The target was an SDR family oxidoreductase from Paraburkholderia.

Target sequence: MAGELKGKVAVVTGAASGIGLASTEALLAAGARVVLVDRDDAALTAICRQHGDAAIPLVVDLLDPTACSTVVPRVLEIAGQIDILHANAGTYVGGDLVDADTAAIDRMLNLNVNVVMKNIHDVLPHMIARRTGDIIVTSSLA

Starting minibinder: MRIFLPEADPENRSETMKEVVERIASDDDDDHVTIEAPSEETIELLKRLWERLAEQNPDLRGFPLVVEVSS

Backbone model:
């Protein structure tokens, strides 16, 4: 896998721990530049110190809707492109979708803090215009 | 364009993400959007997500949607 993503830019939300960190490490190992998005400044600093210039910290509290909206524009300013988005921070009705009523699904889609959907919404015009892009969706609820 | 929803438990996070990254690194067709869901249980949420995104991004309507259950 080494170097197969060279020249690619990835954005990982919730990057400081858990599956977001695992994703970041796999992407870096494949040669991508990774913008790590998390509210935990100290954790991001430590991770990026370990990985050098390929790991770029972006300290954002994604539960703040105004701050959440800045992620895609700021990554585009830093890196010029987004090839991969790992949308890993947010809240959704998981595991029980079969039992979820319409109101619960609508609330998730209609904006209690649904960071994953916002990040995807914001990146799609960029990926569509370039006719390339990959998205990973996970939740950090566990 | 591909959308991946990997299943990862705490014991397998690293292996799961390496597999997803390997699949991303293998080139794929951009004539459609493939959603790879971990189970049929997440498919309805993904379809509603897709409908919302298509309402706000009309150019998505030019990309047929393919849904696959990932291993």
């Amino acid at each position: 896998m080494a170097g197969e993503l060279k020249g690619k830019v990835a954005v990982v939300t919730g990057a400081a721990s858990g599956i977001g960190l695992a994703s970041t490490e796999a992407l870096l190992a494949a040669g991508a530049r990774v913008v790590l998005v998390d509210r935990d400044d100290a954790a991001l600093t430590a991770i990026c110190r370990q990985h050098g210039d390929a790991a770029i910290p972006l300290v954002v509290d994604l539960l703040d809707p105004t701050a959440c909206s800045t992620v895609v524009p700021r990554v585009l300013e830093i890196a010029g492109q987004i090839d991969i988005l790992h949308a890993n921070a947010g809240t959704y009705v998981g595991g029980d979708l079969v039992d979820a009523d319409t109101a619960a699904i609508d609330r998730m889609l209609n904006l209690n803090v649904n960071v994953v959907m916002k990040n995807i919404h914001d990146v799609l015009p960029h990926m569509i215009a370039r006719r390339t892009g990959d998205i990973i969706v996970t939740s950090s609820l566990a | 364009m591909r959308i991946f929803l990997p299943e990862a438990d705490p014991e397998n996070r690293s292996e799961t993400m390496k597999e997803v990254v390997e699949r991303i690194a293998s080139d794929d067709d951009d004539d459609h959007v493939t959603i790879e869901a971990p189970s049929e249980e997440t498919i309805e949420l993904l379809k509603r997500l897709w409908e919302r995104l298509a309402e706000q991004n009309p150019d998505l309507r030019g990309f047929p949607l393919v849904v696959e259950v990932s291993s």

All structures and effects described here were computed, not measured, and real binding may differ.

## Mutant 1

Replacing R to K at position 2, E to V at position 22 and A to Y at position 25 made the binder a worse predicted partner for the target. In the starting design, the first template, strand residue R2 formed a salt bridge with target D134 and backbone hydrogen bonds with G133 and I135. The mutant docked differently: K2 had no stable contact, V22 left the target's M1 to bond with the I135 backbone, and Y25 moved from the target's E4 and L5 to graze R131 and T132. Keeping a positive charge at position 2 had not sufficed to preserve the arrangement.

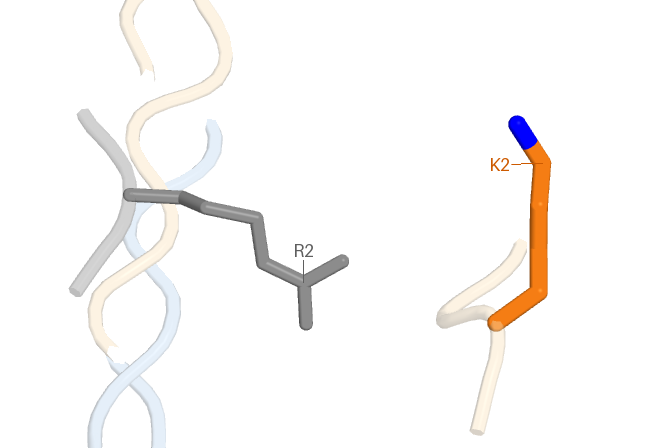
R to K at position 2, with the old binder laid onto the new pose and no target residue near enough to draw; close-ups show old side chains in gray, new ones in orange and target residues in blue. Each close-up shows one of several predicted models, with close polar atoms joined by dashes; the text follows the consensus of the predictions, so the two can differ.

## Mutant 2

The replacements M to L at position 1 and R to A at position 13 reduced predicted affinity. The binder's terminal M1 had rested on target L124 and M127, whereas L1 exchanged L124 for G133 and I135. In the first helix, A13 kept target I19 but lost G18. The binder's R2 also lost a backbone hydrogen bond to D134, suggesting a disturbance at the start of the strand. The template was retained.

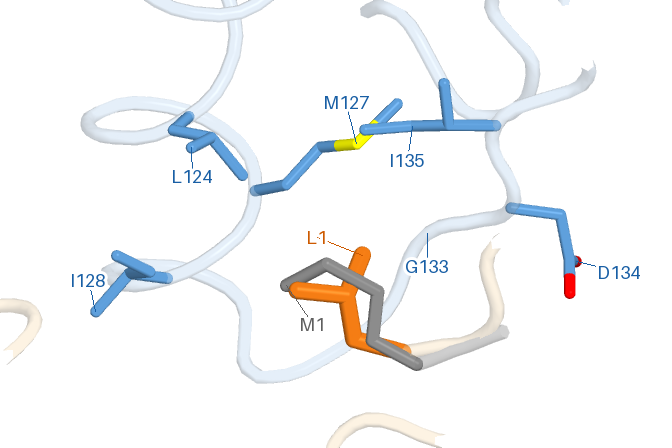
M to L at position 1, near target L124, M127, G133 and I135.

## Mutant 3

Given I to L at position 3 and P to V at position 6, predicted binding rose. In the binder's strand, L3 lay against target I135 as I3 had. V6 preserved the proline's packing on target I136 and T138 and added backbone hydrogen bonds with V137 and S139. Valine favors strands and has the backbone NH that proline lacks, so it plausibly extended the pairing, although its effect was not isolated. Both replacements entered the template.

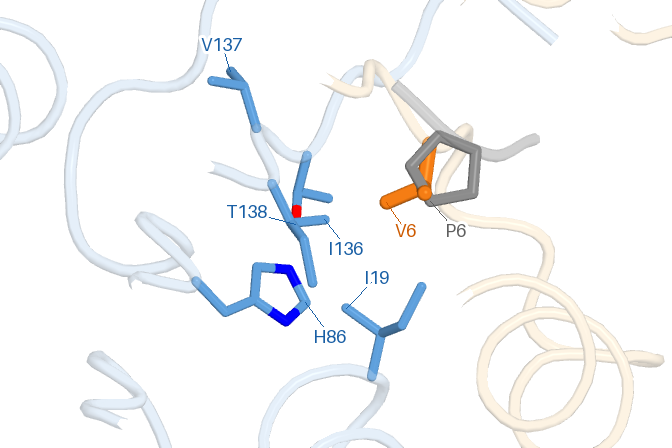
P to V at position 6, beside target I136, V137 and T138.

## Mutant 4

With D to S at position 9, R to A at position 13 and D to S at position 27, affinity was expected to stay about the same. Neither loop aspartate had held a stable contact; S9 only brushed target I19, and S27 remained free. A13 again kept I19 without G18. The binder lost the salt bridge from R2 to D134 but gained one from D31 to R131, perhaps an even trade. The template was unchanged.

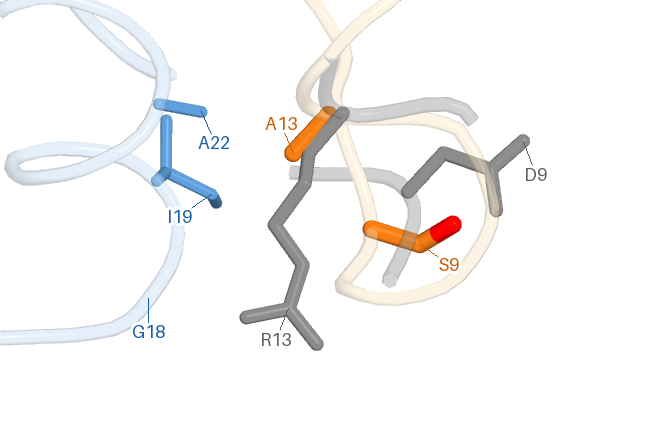
R to A at position 13 and D to S at position 9, near target G18, I19 and A22.

## Mutant 5

The binder was altered by L to R at position 49 and L to I at position 60, and its modelled grip loosened greatly. R49 still met target M117 and I60 still met I128, but the binder's second helix lost contacts with V93, L97 and I105. A long, charged side chain probably suited this hydrophobic surface poorly, though the loop replacement may have contributed. Neither was kept.

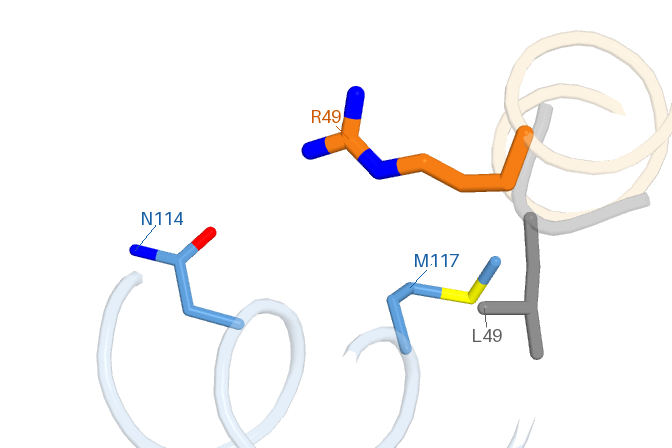
L to R at position 49, near target N114 and M117, with the old binder laid onto the new pose.

## Mutant 6

When the binder took on A to T at position 8 and D to Y at position 59, the predicted result was a large loss of binding. A8, just past the strand, had made a backbone hydrogen bond with target S139; T8 leaned on I19 instead. Y59 packed against target P125 and I128, where the aspartate had only skimmed I128, but the second helix lost contacts with V93, L111 and L124. The added packing apparently did not offset these losses, and the template stood.

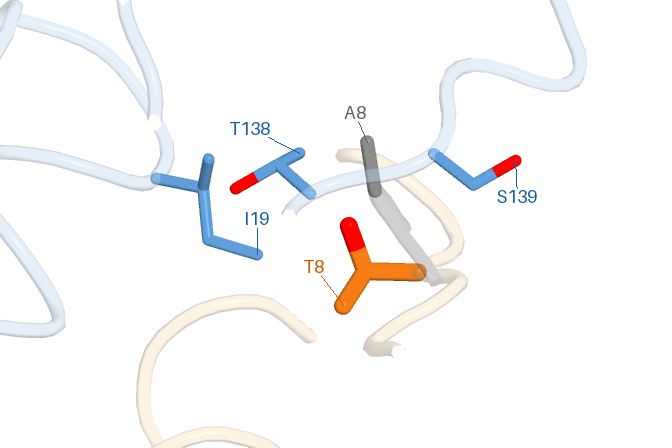
A to T at position 8, near target I19, T138 and S139.

## Mutant 7

Introducing F to H at position 4, R to S at position 13 and S to R at position 26 made the binder bind better in the prediction. H4 retained the phenylalanine's backbone bonds with target I135 and V137 and its packing on I136, and added a hydrogen bond to D134. A polar ring seemed well suited to a site between a hydrophobic side chain and a carboxylate. S13 kept target I19, and position 26 stayed out of contact. Although R2 lost its salt bridge, all three replacements were carried forward.

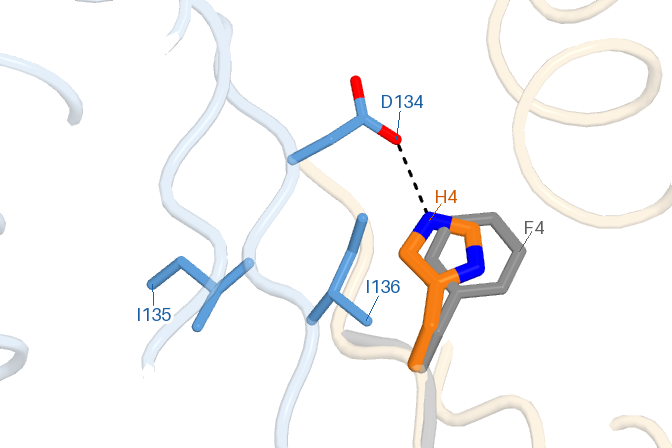
F to H at position 4, beside target D134, I135 and I136.

## Mutant 8

The replacements V to S at position 6, A to T at position 8 and E to F at position 44 sharply reduced computed affinity. S6 maintained the backbone bonds with target V137 and S139 but gave up the valine's packing on I19, I136 and T138. T8 touched I19 and this time kept the S139 bond, while position 44 had no lasting contact before or after. Lost side-chain packing was a plausible cause, but T8 had also appeared in the much weaker mutant 6. The template was retained.

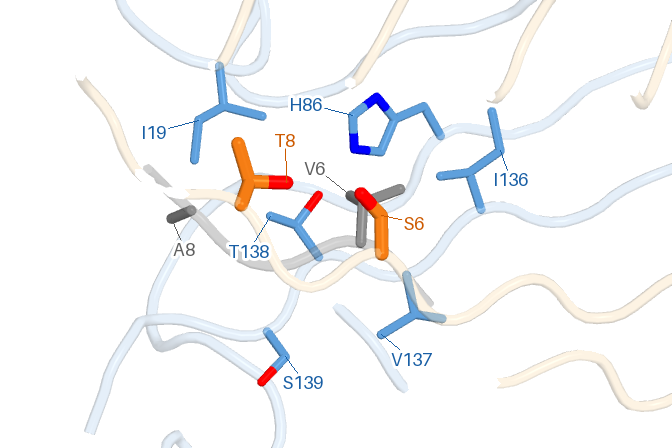
V to S at position 6 and A to T at position 8, near target I19, I136, T138 and S139.

## Mutant 9

Predicted binding, given E to D at position 41, L to F at position 49 and R to T at position 52, dropped. All three lay in the second helix. D41 lost a marginal contact with target V98. F49 kept M117 and reached I120 and V137, but both it and T52 left L109, and the binder's L45 lost V93 and L97. As in mutant 5, a larger residue at position 49 may have shifted the helix. None was adopted.

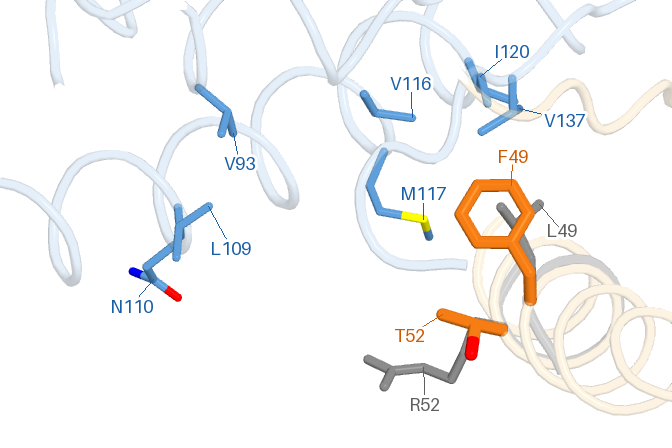
L to F at position 49 and R to T at position 52, near target L109, M117, I120 and V137.

## Mutant 10

In the event of N to F at position 57, D to V at position 59 and L to F at position 60, affinity was expected to increase. In the loop after the second helix, N57 had touched only target L124, whereas F57 covered M117, I120, H121 and L124. V59 added L124 to its contact with I128, and F60 traded I128 for I120 while keeping L124. This nonpolar cluster probably buried the hydrophobic face of the target helix more fully. The mutant became the template.

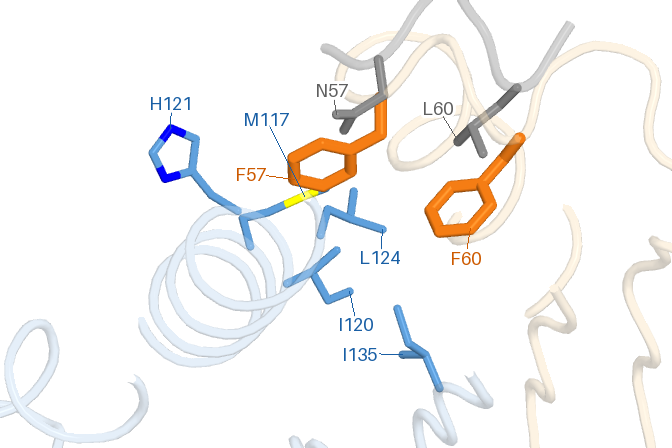
N to F at position 57 and L to F at position 60, against target M117, I120, H121 and L124, with the old binder laid onto the new pose.

## Mutant 11

The binder was altered by M to L at position 1 and E to R at position 19, which loosened its predicted grip. L1 kept target L124 and M127 but exchanged I128 for G133. Binder position 19, in the first helix, made no stable contact with either side chain. Together with mutant 2, this suggested that unbranched methionine fitted the site better than leucine. The template was kept.

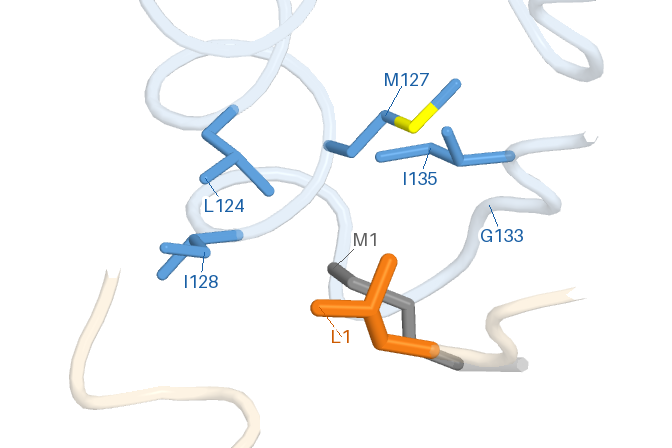
M to L at position 1, near target L124, M127, I128 and G133.

## Mutant 12

When the binder took on E to R at position 19 and L to A at position 45, the result was an improvement in modelled binding. R19 again stayed clear of the target. In the second helix, L45 had contacted target L141, whereas A45 sat against V98, and the binder's F60 gained I135. The smaller side chain may have let the helix settle differently, although an indirect effect of R19 could not be excluded. Both joined the template.

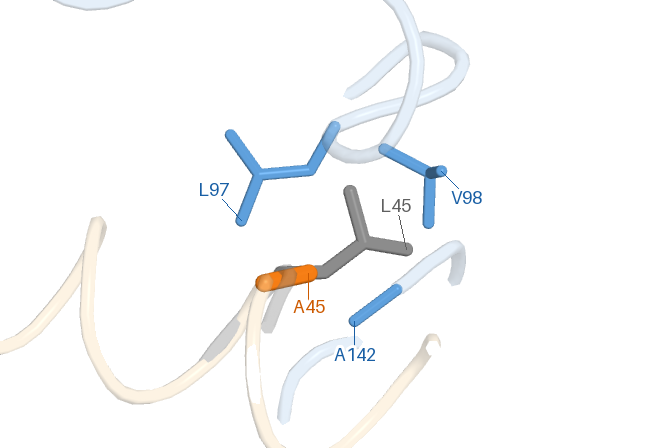
L to A at position 45, near target L97, V98 and A142, with the old binder laid onto the new pose.

## Mutant 13

Introducing L to F at position 3, A to G at position 8 and F to N at position 57 made predicted binding far worse. F3 added target I120 to I135, and G8 made a backbone bond with S139. However, N57 only grazed H121 in place of the phenylalanine's broad coverage, while the binder's V59 lost L124 and F60 lost I120 and I135. Disruption of the loop cluster was the likeliest explanation, consistent with mutant 10. The template stood.

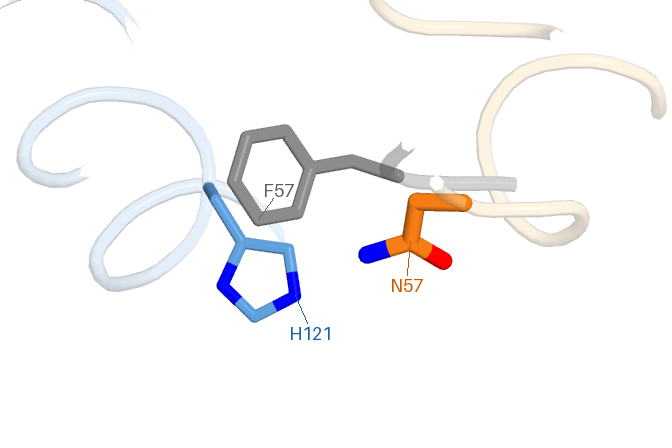
F to N at position 57, near target H121, with the old binder laid onto the new pose.

## Mutant 14

The replacements E to L at position 22, I to F at position 24 and L to W at position 49 greatly reduced predicted affinity. The mutant could not be placed reliably, so its contacts were unknown. In the template, E22 met the target's M1, I24 nestled against I84, D134 and I136, and L49 lightly touched L97, L109 and V137. Either aromatic ring may have been too bulky, but no single cause could be assigned. None was kept.

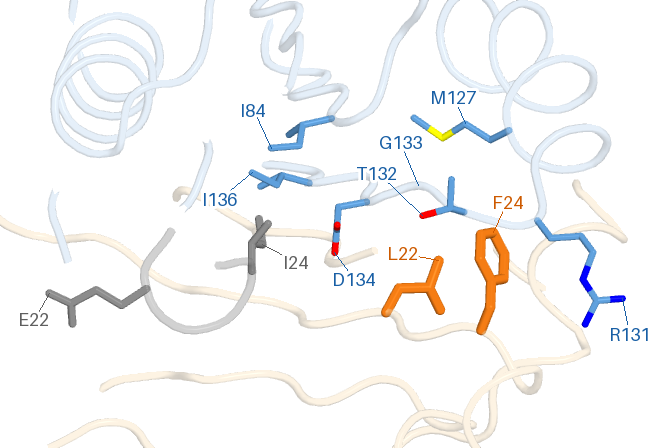
I to F at position 24 and E to L at position 22, near target I84, D134 and I136, with the mutant laid onto the template's pose.

## Mutant 15

Given R to V at position 48, Q to G at position 56 and F to W at position 57, computed binding fell steeply. V48 lost light contacts with target L97 and V98, and G56 lost M117. W57 covered the same residues as F57, but the binder's F60 lost I120 and I135. The larger ring may have crowded F60, or glycine may have destabilized the end of the helix. The template was unchanged.

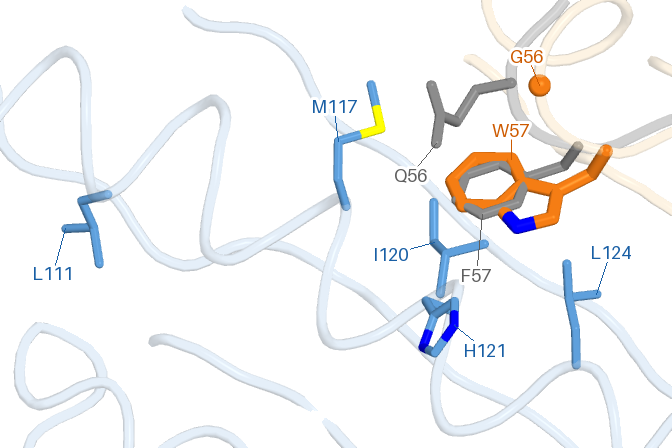
F to W at position 57 and Q to G at position 56, near target M117, I120, H121 and L124.

## Mutant 16

With H to K at position 4 and E to R at position 7, affinity was expected to decrease greatly. No trustworthy pose emerged. Both positions lay in the binder's strand, where H4 had bonded to target D134 and packed on I136, and E7 had rested on A142. Lysine might have paired with D134, but it lacked the ring common to phenylalanine and histidine; the charge reversal at position 7 could equally have been responsible. Neither was adopted.

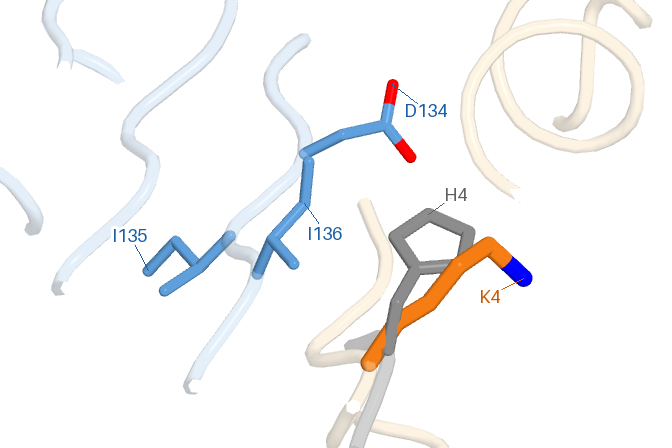
H to K at position 4, beside target D134, I135 and I136.

## Mutant 17

The binder was altered by S to D at position 14 and F to Y at position 60, and its predicted grip weakened. S14 in the first helix had skimmed target A22, whereas D14 lay near the like-charged target E25. Y60 kept target L124 but lost I120 and I135. Charge repulsion and a hydroxyl in a nonpolar site may each have contributed. The template was retained.

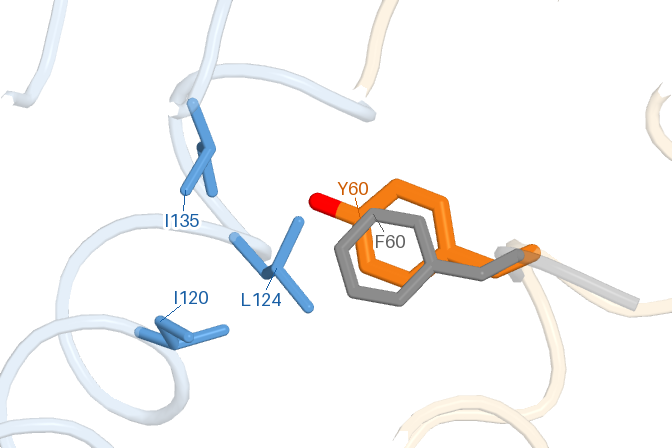
F to Y at position 60, near target I120, L124 and I135.

## Final design and target preferences

Mutant 12 was the best design overall, with a confidently modelled interface and far better predicted binding than the start. It combined the replacements from mutants 3, 7, 10 and 12.

Final sequence: MRLHLVEADPENSSETMKRVVERIARDDDDDHVTIEAPSEETIEALKRLWERLAEQFPVFRGFPLVVEVSS

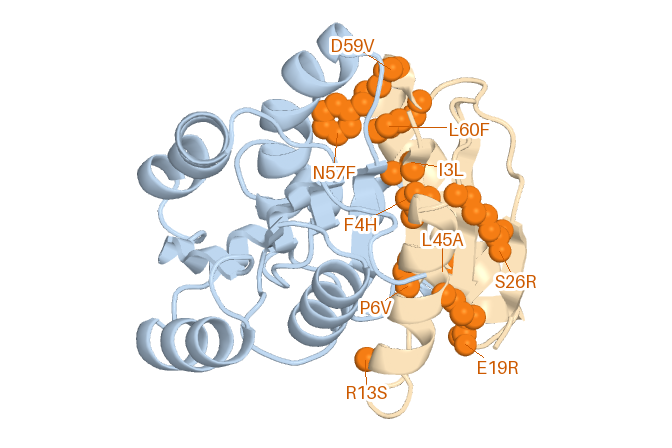
The whole final complex, with the target in pale blue, the binder in pale orange and side chains that differ from the start as orange spheres.

Because replacements were tested in groups, individual preferences remained inferences. The predictions favored a binder strand paired with target G133 to S139, with R2 and H4 engaging D134, L3 against I135, and valine rather than proline or serine at position 6. They also favored nonpolar cover for the target helix from M117 to I128, supplied by binder M1, F57, V59 and F60. In the first helix, M17, V20, V21 and I24 provided hydrophobic packing on the surface around target I19, L27, I84 and I136. The second helix accepted a small residue at position 45 beside target V98, with R52 against I105 and L109, and L53 and Q56 against M117.

The predictions argued against residues larger than leucine at position 49, asparagine or tryptophan at 57, tyrosine at 60 and leucine at 1. Lysine at positions 2 or 4, threonine or glycine at 8, and an acidic side chain near target E25 likewise appeared only in designs predicted to bind less well.